A nanobody against a DUF3224 domain-containing protein

The binder covers a surface made mostly of β-strands and their connecting loops on a DUF3224 domain-containing protein from Nonomuraea. Nonpolar side chains lie there among polar and charged ones, and a single-domain antibody, or nanobody, meets them mainly through its second binding loop, CDR2. Nothing was tested at the bench: all structures and effects on binding come from a model.

Target sequence: MVTLTKTFSGDLTGTSLVTMLIATTPVTESRSYVALERIEGTLDGRPGSFVVQHDATSDDGEQTLRIRVVADSGTGELRGLRGEMDIVIGPDGGHSYTFDYTL

Starting nanobody: QVQLVESGGGLVQAGGSLRLSCAASGSIDSFFLMGWYRQAPGKQREVVATSLFGVLTYYADSVKGRFTISRDNDKNTVDLQMNNLKPEDTADYYCRALEYDDDGTEYDYWGQGTQVTVSS

Co-folded model of the target and the binder:
């Protein structure tokens, strides 16, 4: 079990606590993690908190990732939040998130 | 503070292989992202490969199918296996790690670099 704290900047600002479980195998590119991430901050000017669930797999290099808002985990101005996030690695190696959501 | 030390660079003929290794002085389990970057003479530094949470990998198009990033928890290293090397792979190669502390502050660490030269 791995726990980390993250800081966000941009349209989503704030901090989060991530708790994850990681599975590895003898095949280097066959790995998986699951996580719950509790985010507290501001999304597009709306303060509150919410939880996202990560489900990530690599099957000998074939990767899938889903990051979904846990339904009704939103608080404050984020009550009713639904959506999915994605992780994007840019050409410069920078990492960012996209967040497709509804309130 | 985390120290990153690269090793494994050198001179190799085109078509050959090298394995780069990045040793970390702290636990690699705390890193959100680890990766390899390179800078050729007269060019900007570019991403080669990254590993997110030790599970998700990204490769630059120019190295896909030839390079593999991997984690070795026993050695506390992140390695880059480079196969079918080409002269255009000649560069200084740098290890990078990102971590968050208990307060959520991001720390961005870079190694000193290791030189790879691919002769034709």
């Amino acid at each position: 079990m791995v726990t980390l704290t993250k800081t966000f900047s941009g349209d989503l600002t704030g901090t989060s606590l991530v708790t994850m479980l990681i599975a590895t195998t003898p095949v280097t590119e066959s790995r998986s993690y699951v996580a719950l991430e509790r985010i507290e901050g501001t999304l597009d000017g709306r303060p509150g908190s919410f939880v996202v669930q990560h489900d990530a797999t690599s099957d000998d290099g074939e990767q899938t990732l889903r990051i979904r808002v846990v339904a009704d985990s939103g608080t404050g101005e984020l009550r009713g939040l639904r959506g999915e996030m994605d992780i994007v690695i840019g050409p410069d190696g920078g990492h960012s998130y996209t967040f497709d959501y509804t309130l | 503070q985390v120290q990153l030390v690269e090793s494994g660079g050198g001179l190799v003929q085109a078509g050959g292989s090298l394995r780069l290794s990045c040793a970390a002085s702290g636990s690699i389990d705390s890193f959100f992202l680890m990766g390899w970057y390179r800078q050729a003479p007269g060019k900007q530094r570019e991403v080669v490969a990254t590993s997110l949470f030790g599970v998700l990998t990204y490769y630059a198009d120019s190295v896909k199918g030839r390079f593999t990033i991997s984690r070795d928890n026993d050695k506390n290293t992140v390695d880059l296996q480079m196969n079918n090397l080409k002269p255009e792979d000649t560069a200084d190669y740098y290890c990078r790690a990102l971590e968050y502390d208990d307060d959520g502050t991001e720390y961005d660490y870079w190694g000193q670099g290791t030189q790879v030269t691919v002769s034709s």

Numbering is sequential along each chain, not by an antibody scheme. Mutations are always in the binder, and each variant is built on and compared with the running best, initially the starting design.

The first variant, D29V+L56Q, is predicted to destabilize the complex severely. Binder D29 has no steady contact, but L56 rests against target Y33, A56, Q63 and L65. A polar amide may suit that largely nonpolar site poorly, although the variant cannot be placed reliably and either mutation could be responsible.

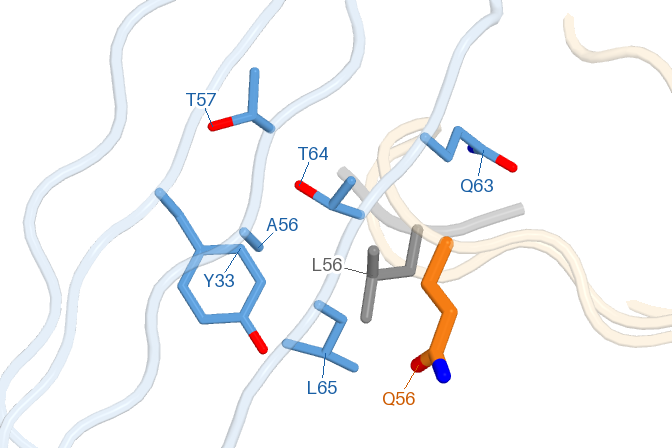
L56Q near target Y33, A56, Q63 and L65, with the old side chain gray, the new one orange and the target's residues blue. These views use one predicted model apiece and draw its polar contacts as dashes; only those that persist from model to model count as bonds in the text.

For L33N+V55L, the predicted effect is strongly negative. Binder L33 lies against target H95, and V55 against target R31, S32 and Y33. No dependable binding geometry emerges afterward. Leucine keeps valine's nonpolar character, so any trouble at 55 presumably comes from size or shape.

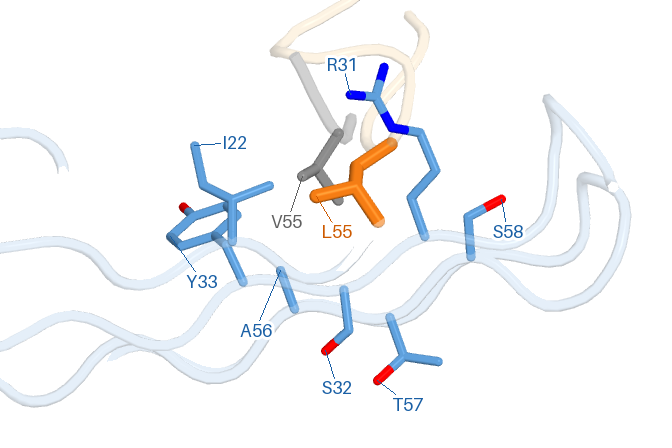
V55L with target R31, S32, Y33, A56 and T57.

Y58E+Y100R is predicted to destabilize the complex. The two tyrosines contact target I89 and target T5 and K6, respectively. The new arrangement is uncertain, but glutamate beside an isoleucine and arginine beside a lysine are both plausible liabilities.

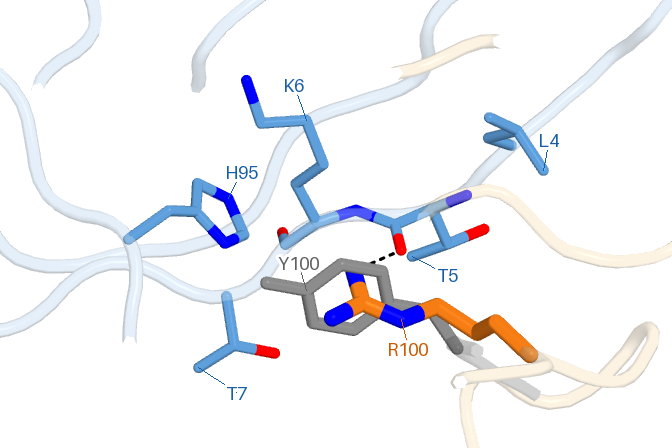
Y100R with target L4, T5, K6 and T7.

Y58L alone leaves predicted stability about level. Leucine keeps the contact with target I89 and adds I87 and H95, but the binder shifts, losing hydrogen bonds from its Y37 to target G93 and from its G54 to target R31. Gains and losses appear to cancel.

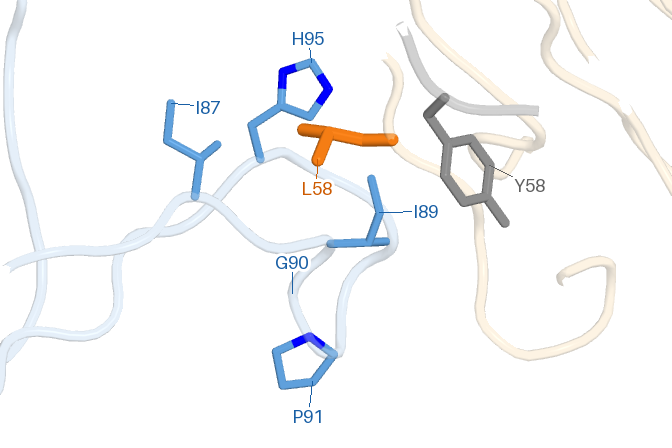
Y58L with target I87, I89 and H95.

The predicted effect of F32Y+Y58F is also roughly neutral. Binder F32 lies against target H95, whereas Y32 only grazes target L4. Position 58 still meets target I89, suggesting that this contact does not need the tyrosine hydroxyl. The starting design remains the running best.

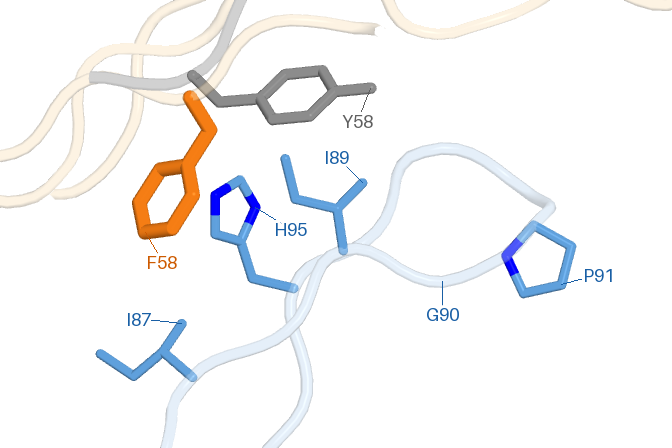
Y58F, from F32Y+Y58F, with target I87, I89 and H95.

L33E+Y58F is predicted to stabilize the complex. At binder position 33, a nonpolar contact with target H95 becomes a hydrogen bond, for which a carboxylate is a good acceptor. Binder F58 reaches target I87 as well as I89, and binder V47 gains a backbone hydrogen bond with target P91. Since Y58F appeared in a neutral pair, glutamate is the likelier contributor, though it is never tested alone. Both mutations are carried forward.

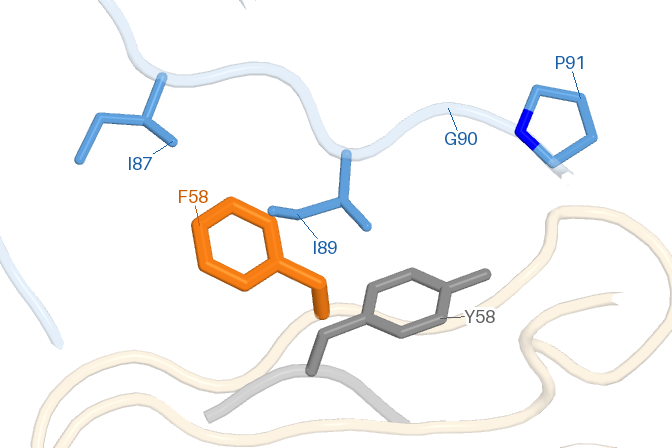
Y58F, from L33E+Y58F, with target I87, I89 and P91.

With V55N+L56V comes a large negative predicted effect. Binder V55 now touches target R31, S32, Y33, A56 and T57, while L56 covers target Y33, A56 and L65. The variant has no trustworthy placement. Making one residue polar and shortening its neighbor probably disrupts this closely fitted stretch.

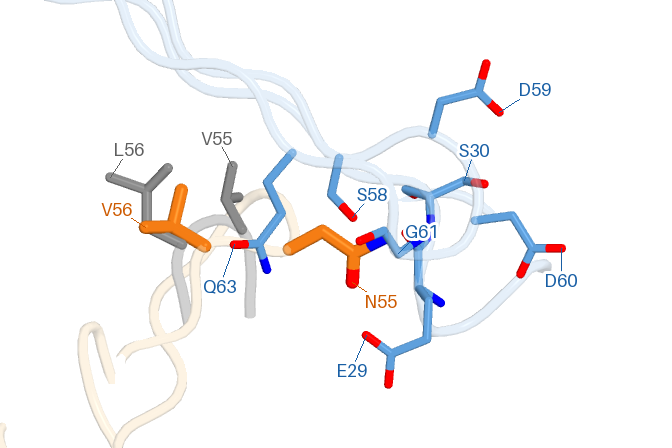
V55N+L56V laid onto the earlier design's pose, with target E29, S30, S58 and Q63.

F58G is predicted to destabilize the complex greatly. It removes the ring covering target I87 and I89, and the model no longer settles on a binding mode. This single mutation suggests that position 58 needs nonpolar bulk, though glycine may also loosen the backbone.

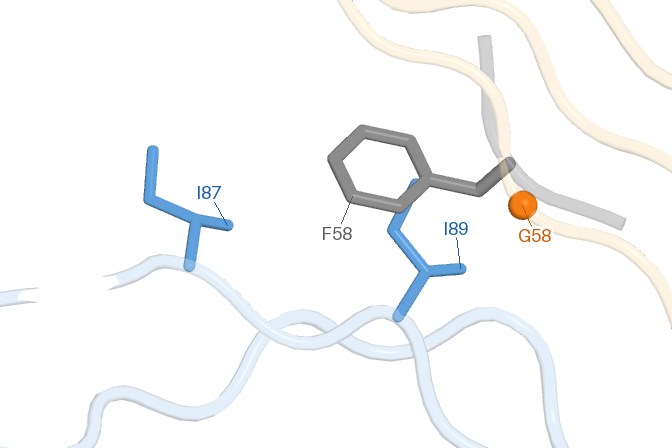
F58G with target I87 and I89.

For F53L, the predicted effect is positive. The phenylalanine contacts target M20 and I22; the leucine contacts I22 and Y33, and its backbone hydrogen-bonds to target R31. A smaller nonpolar side chain may let the loop seat more comfortably. L53 joins the running best.

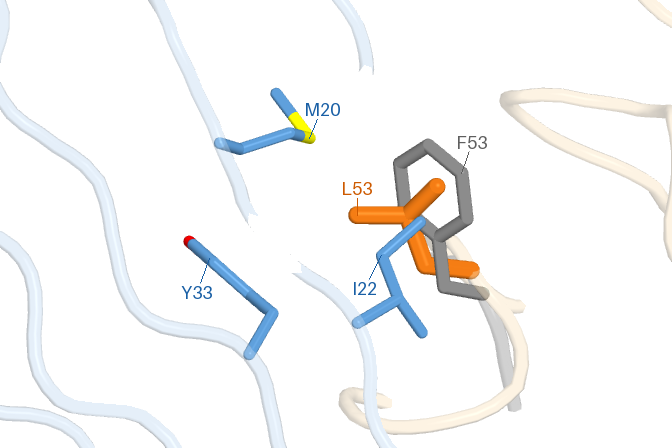
F53L with target M20, I22 and Y33.

Next, F32I+F58L has a negative predicted effect. Binder F32 lies against target L4 and M20, but I32 merely brushes target V2. L58 keeps target I87 and I89 and adds H95, while binder V47 loses its backbone bond with target P91. As with Y58L, local gains accompany losses elsewhere, and the two mutations cannot be separated.

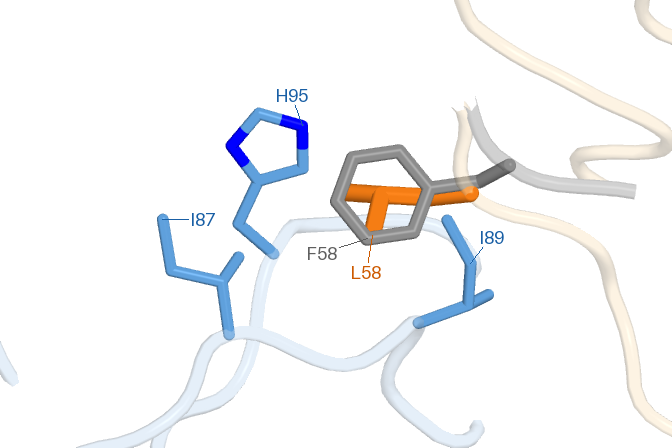
F58L with target I87, I89 and H95.

T50N is predicted to destabilize the complex. Threonine only skims target I89, asparagine skims I89 and G93, and binder L52 loses contact with target H95. The amide finds no hydrogen-bond partner on the target and may disturb the nearby packing.

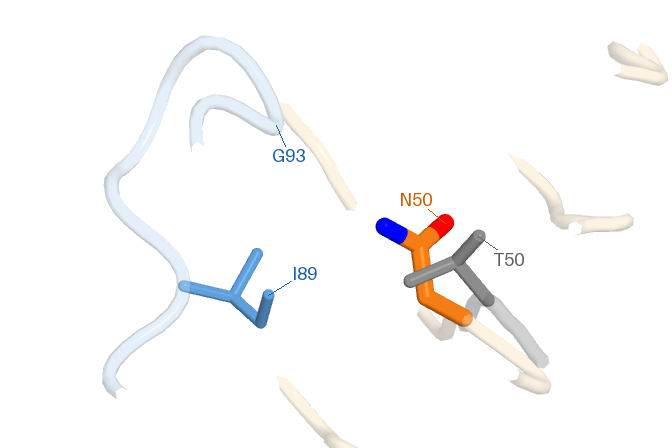
T50N with target I89 and G93.

The predicted effect of L52A+V55R is sharply negative. Alanine shortens the side chain that meets target H95, while arginine brings length and positive charge next to target R31. Both are plausible causes, but the resulting structure is too uncertain to tell.

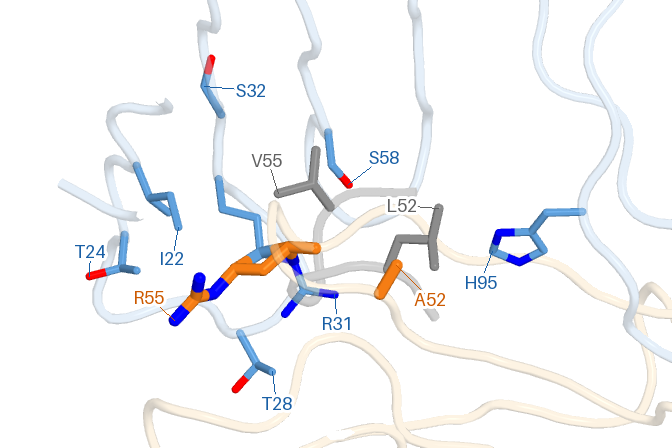
L52A+V55R with target R31, S32, S58 and H95.

L53F+G54K makes little predicted difference. The restored phenylalanine contacts target M20, Y33 and I87. Binder K54 reaches target I22 and takes over from position 53 the backbone hydrogen bond to target R31, while binder T57 loses a hydrogen bond to target Q63. Position 54 apparently has room for a side chain, but the pair is not kept.

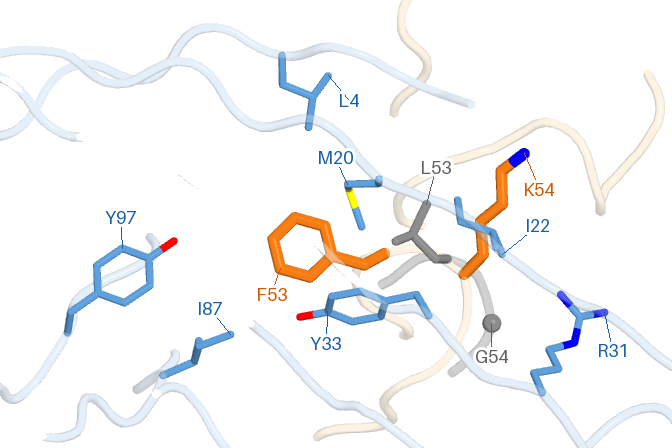
L53F+G54K with target M20, I22, R31, Y33 and I87.

F32I+L52F is predicted to stabilize the complex. Binder I32 keeps the contacts with target L4 and M20, and F52 extends from target H95 to M20 and Y33, plausibly filling space that leucine leaves open. F32I also appeared in an unfavorable pair, so its value is unclear and may depend on its neighbors. Both mutations enter the running best.

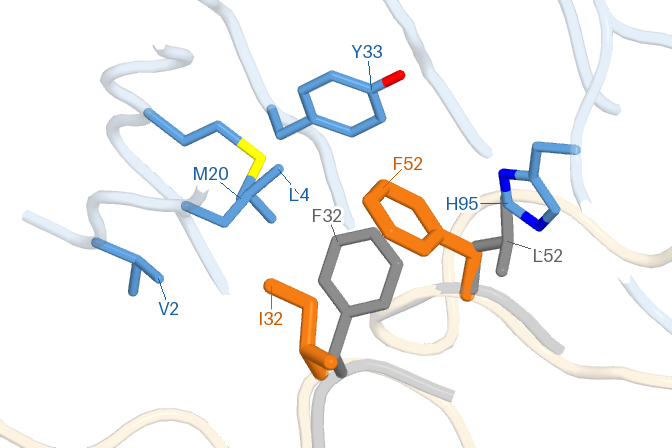
F32I+L52F with target L4, M20, Y33 and H95.

E33Y+L53G is predicted to destabilize the complex by a wide margin. Binder Y33 hydrogen-bonds to the backbone of target G93, replacing the glutamate's bond to H95. Glycine at 53 gives up leucine's packing on target M20, I22 and Y33, along with its backbone bond to R31. The new contacts seem unable to repay those losses.

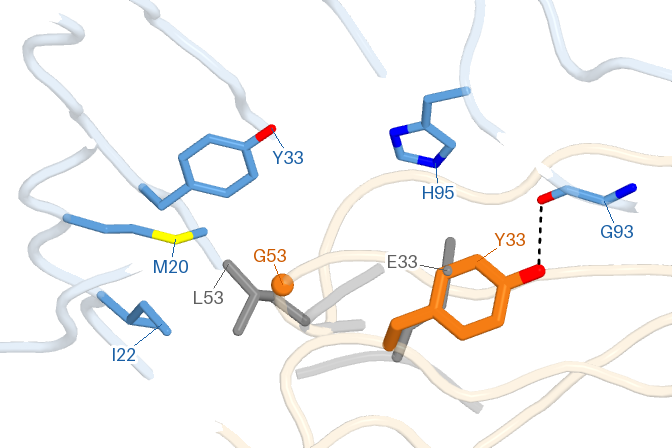
E33Y+L53G with target M20, I22, Y33, G93 and H95.

For G54H+Y100N, the predicted effect is negative. Histidine presses against target R31, which glycine hardly reaches, but asparagine retains only faint contact with target T3 and L4, where tyrosine sat against L4. Binder I32 also loses target M20. Reduced nonpolar coverage could explain the result, though histidine may contribute.

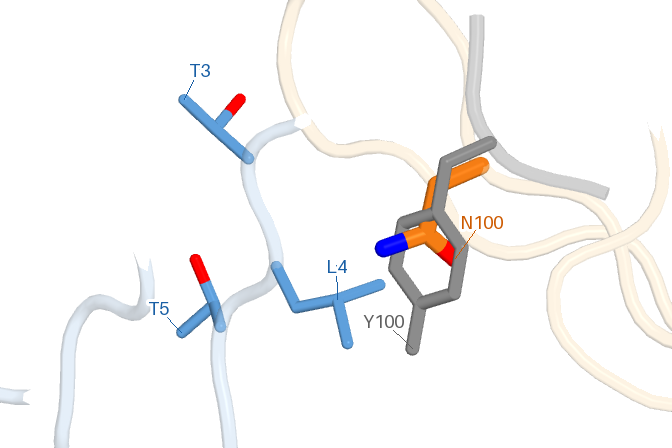
Y100N with target T3, L4 and T5.

L56I+T57L is likewise predicted to destabilize the complex. Isoleucine, branched closer to the backbone than leucine, keeps target A56 but loses Y33 and L65. Binder L57 retains the backbone hydrogen bond to target Q63 but lacks threonine's hydroxyl for a side-chain bond. Shape and polarity may both matter here.

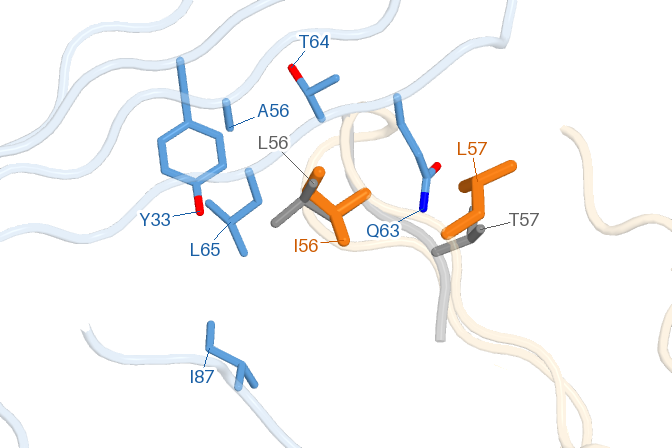
L56I+T57L with target Y33, A56, Q63 and L65.

G54F+L98I has a positive predicted effect. Where glycine only approaches target R31 and S58, phenylalanine covers target V2, M20 and I22, and its backbone hydrogen-bonds to R31. Binder F52 trades target M20 for I87 and I89. Position 98 makes no steady contact before or after, so the new ring is the likelier cause, although an indirect effect of L98I remains possible. Both are kept.

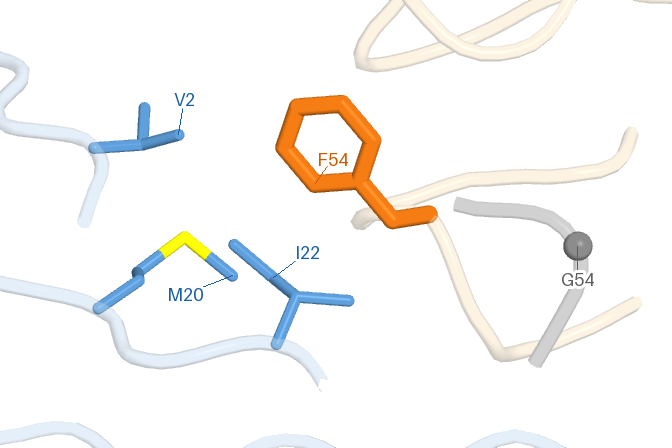
G54F, with the old binder laid onto the new pose, near target V2, M20 and I22.

This variant is the best overall, carrying F32I+L33E+L52F+F53L+G54F+Y58F+L98I. Its interface is modelled with confidence, and its predicted binding is far better than that of the starting design.

Final nanobody: QVQLVESGGGLVQAGGSLRLSCAASGSIDSFIEMGWYRQAPGKQREVVATSFLFVLTFYADSVKGRFTISRDNDKNTVDLQMNNLKPEDTADYYCRAIEYDDDGTEYDYWGQGTQVTVSS

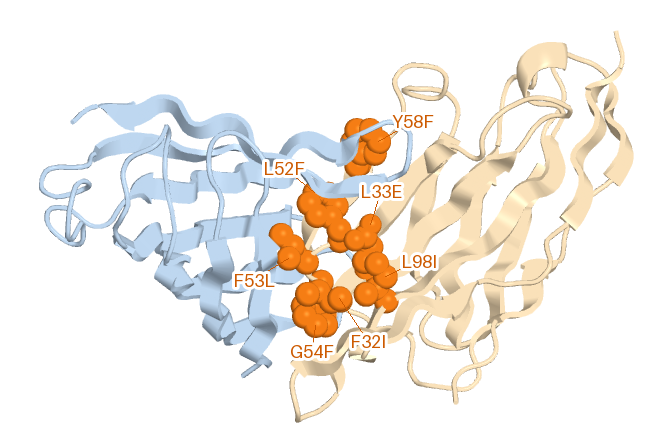
The whole final complex, with the target pale blue, the binder pale orange and side chains that differ from the start as orange spheres.

Against this target, the predictions favor a largely nonpolar CDR2 with side chains sized to their sites. Phenylalanine suits binder position 52, against target I87, I89 and H95, and position 54, against target V2, M20 and I22. Leucine at 53 meets target Y33, and position 58 needs nonpolar bulk over target I89, with phenylalanine the retained choice. Binder V55 and L56 are best preserved over the strands bearing target Y33, A56 and L65: every variant altering them fares worse, though always with another mutation present.

The favored polar contacts are specific: binder E33 with target H95, and the backbones of binder V47, F54 and T57 with target P91, R31 and Q63, respectively. In the final model, binder D29 and R71 also form salt bridges with target R31 and E29, and binder Y100 covers target L4. The predictions argue most directly against glycine at 58 and asparagine at 50. On the weaker evidence of paired mutations, they also discourage trimming 52 or 53 to alanine or glycine, removing the hydroxyl at 57, and placing polar or charged replacements at 55, 56, 58 or 100.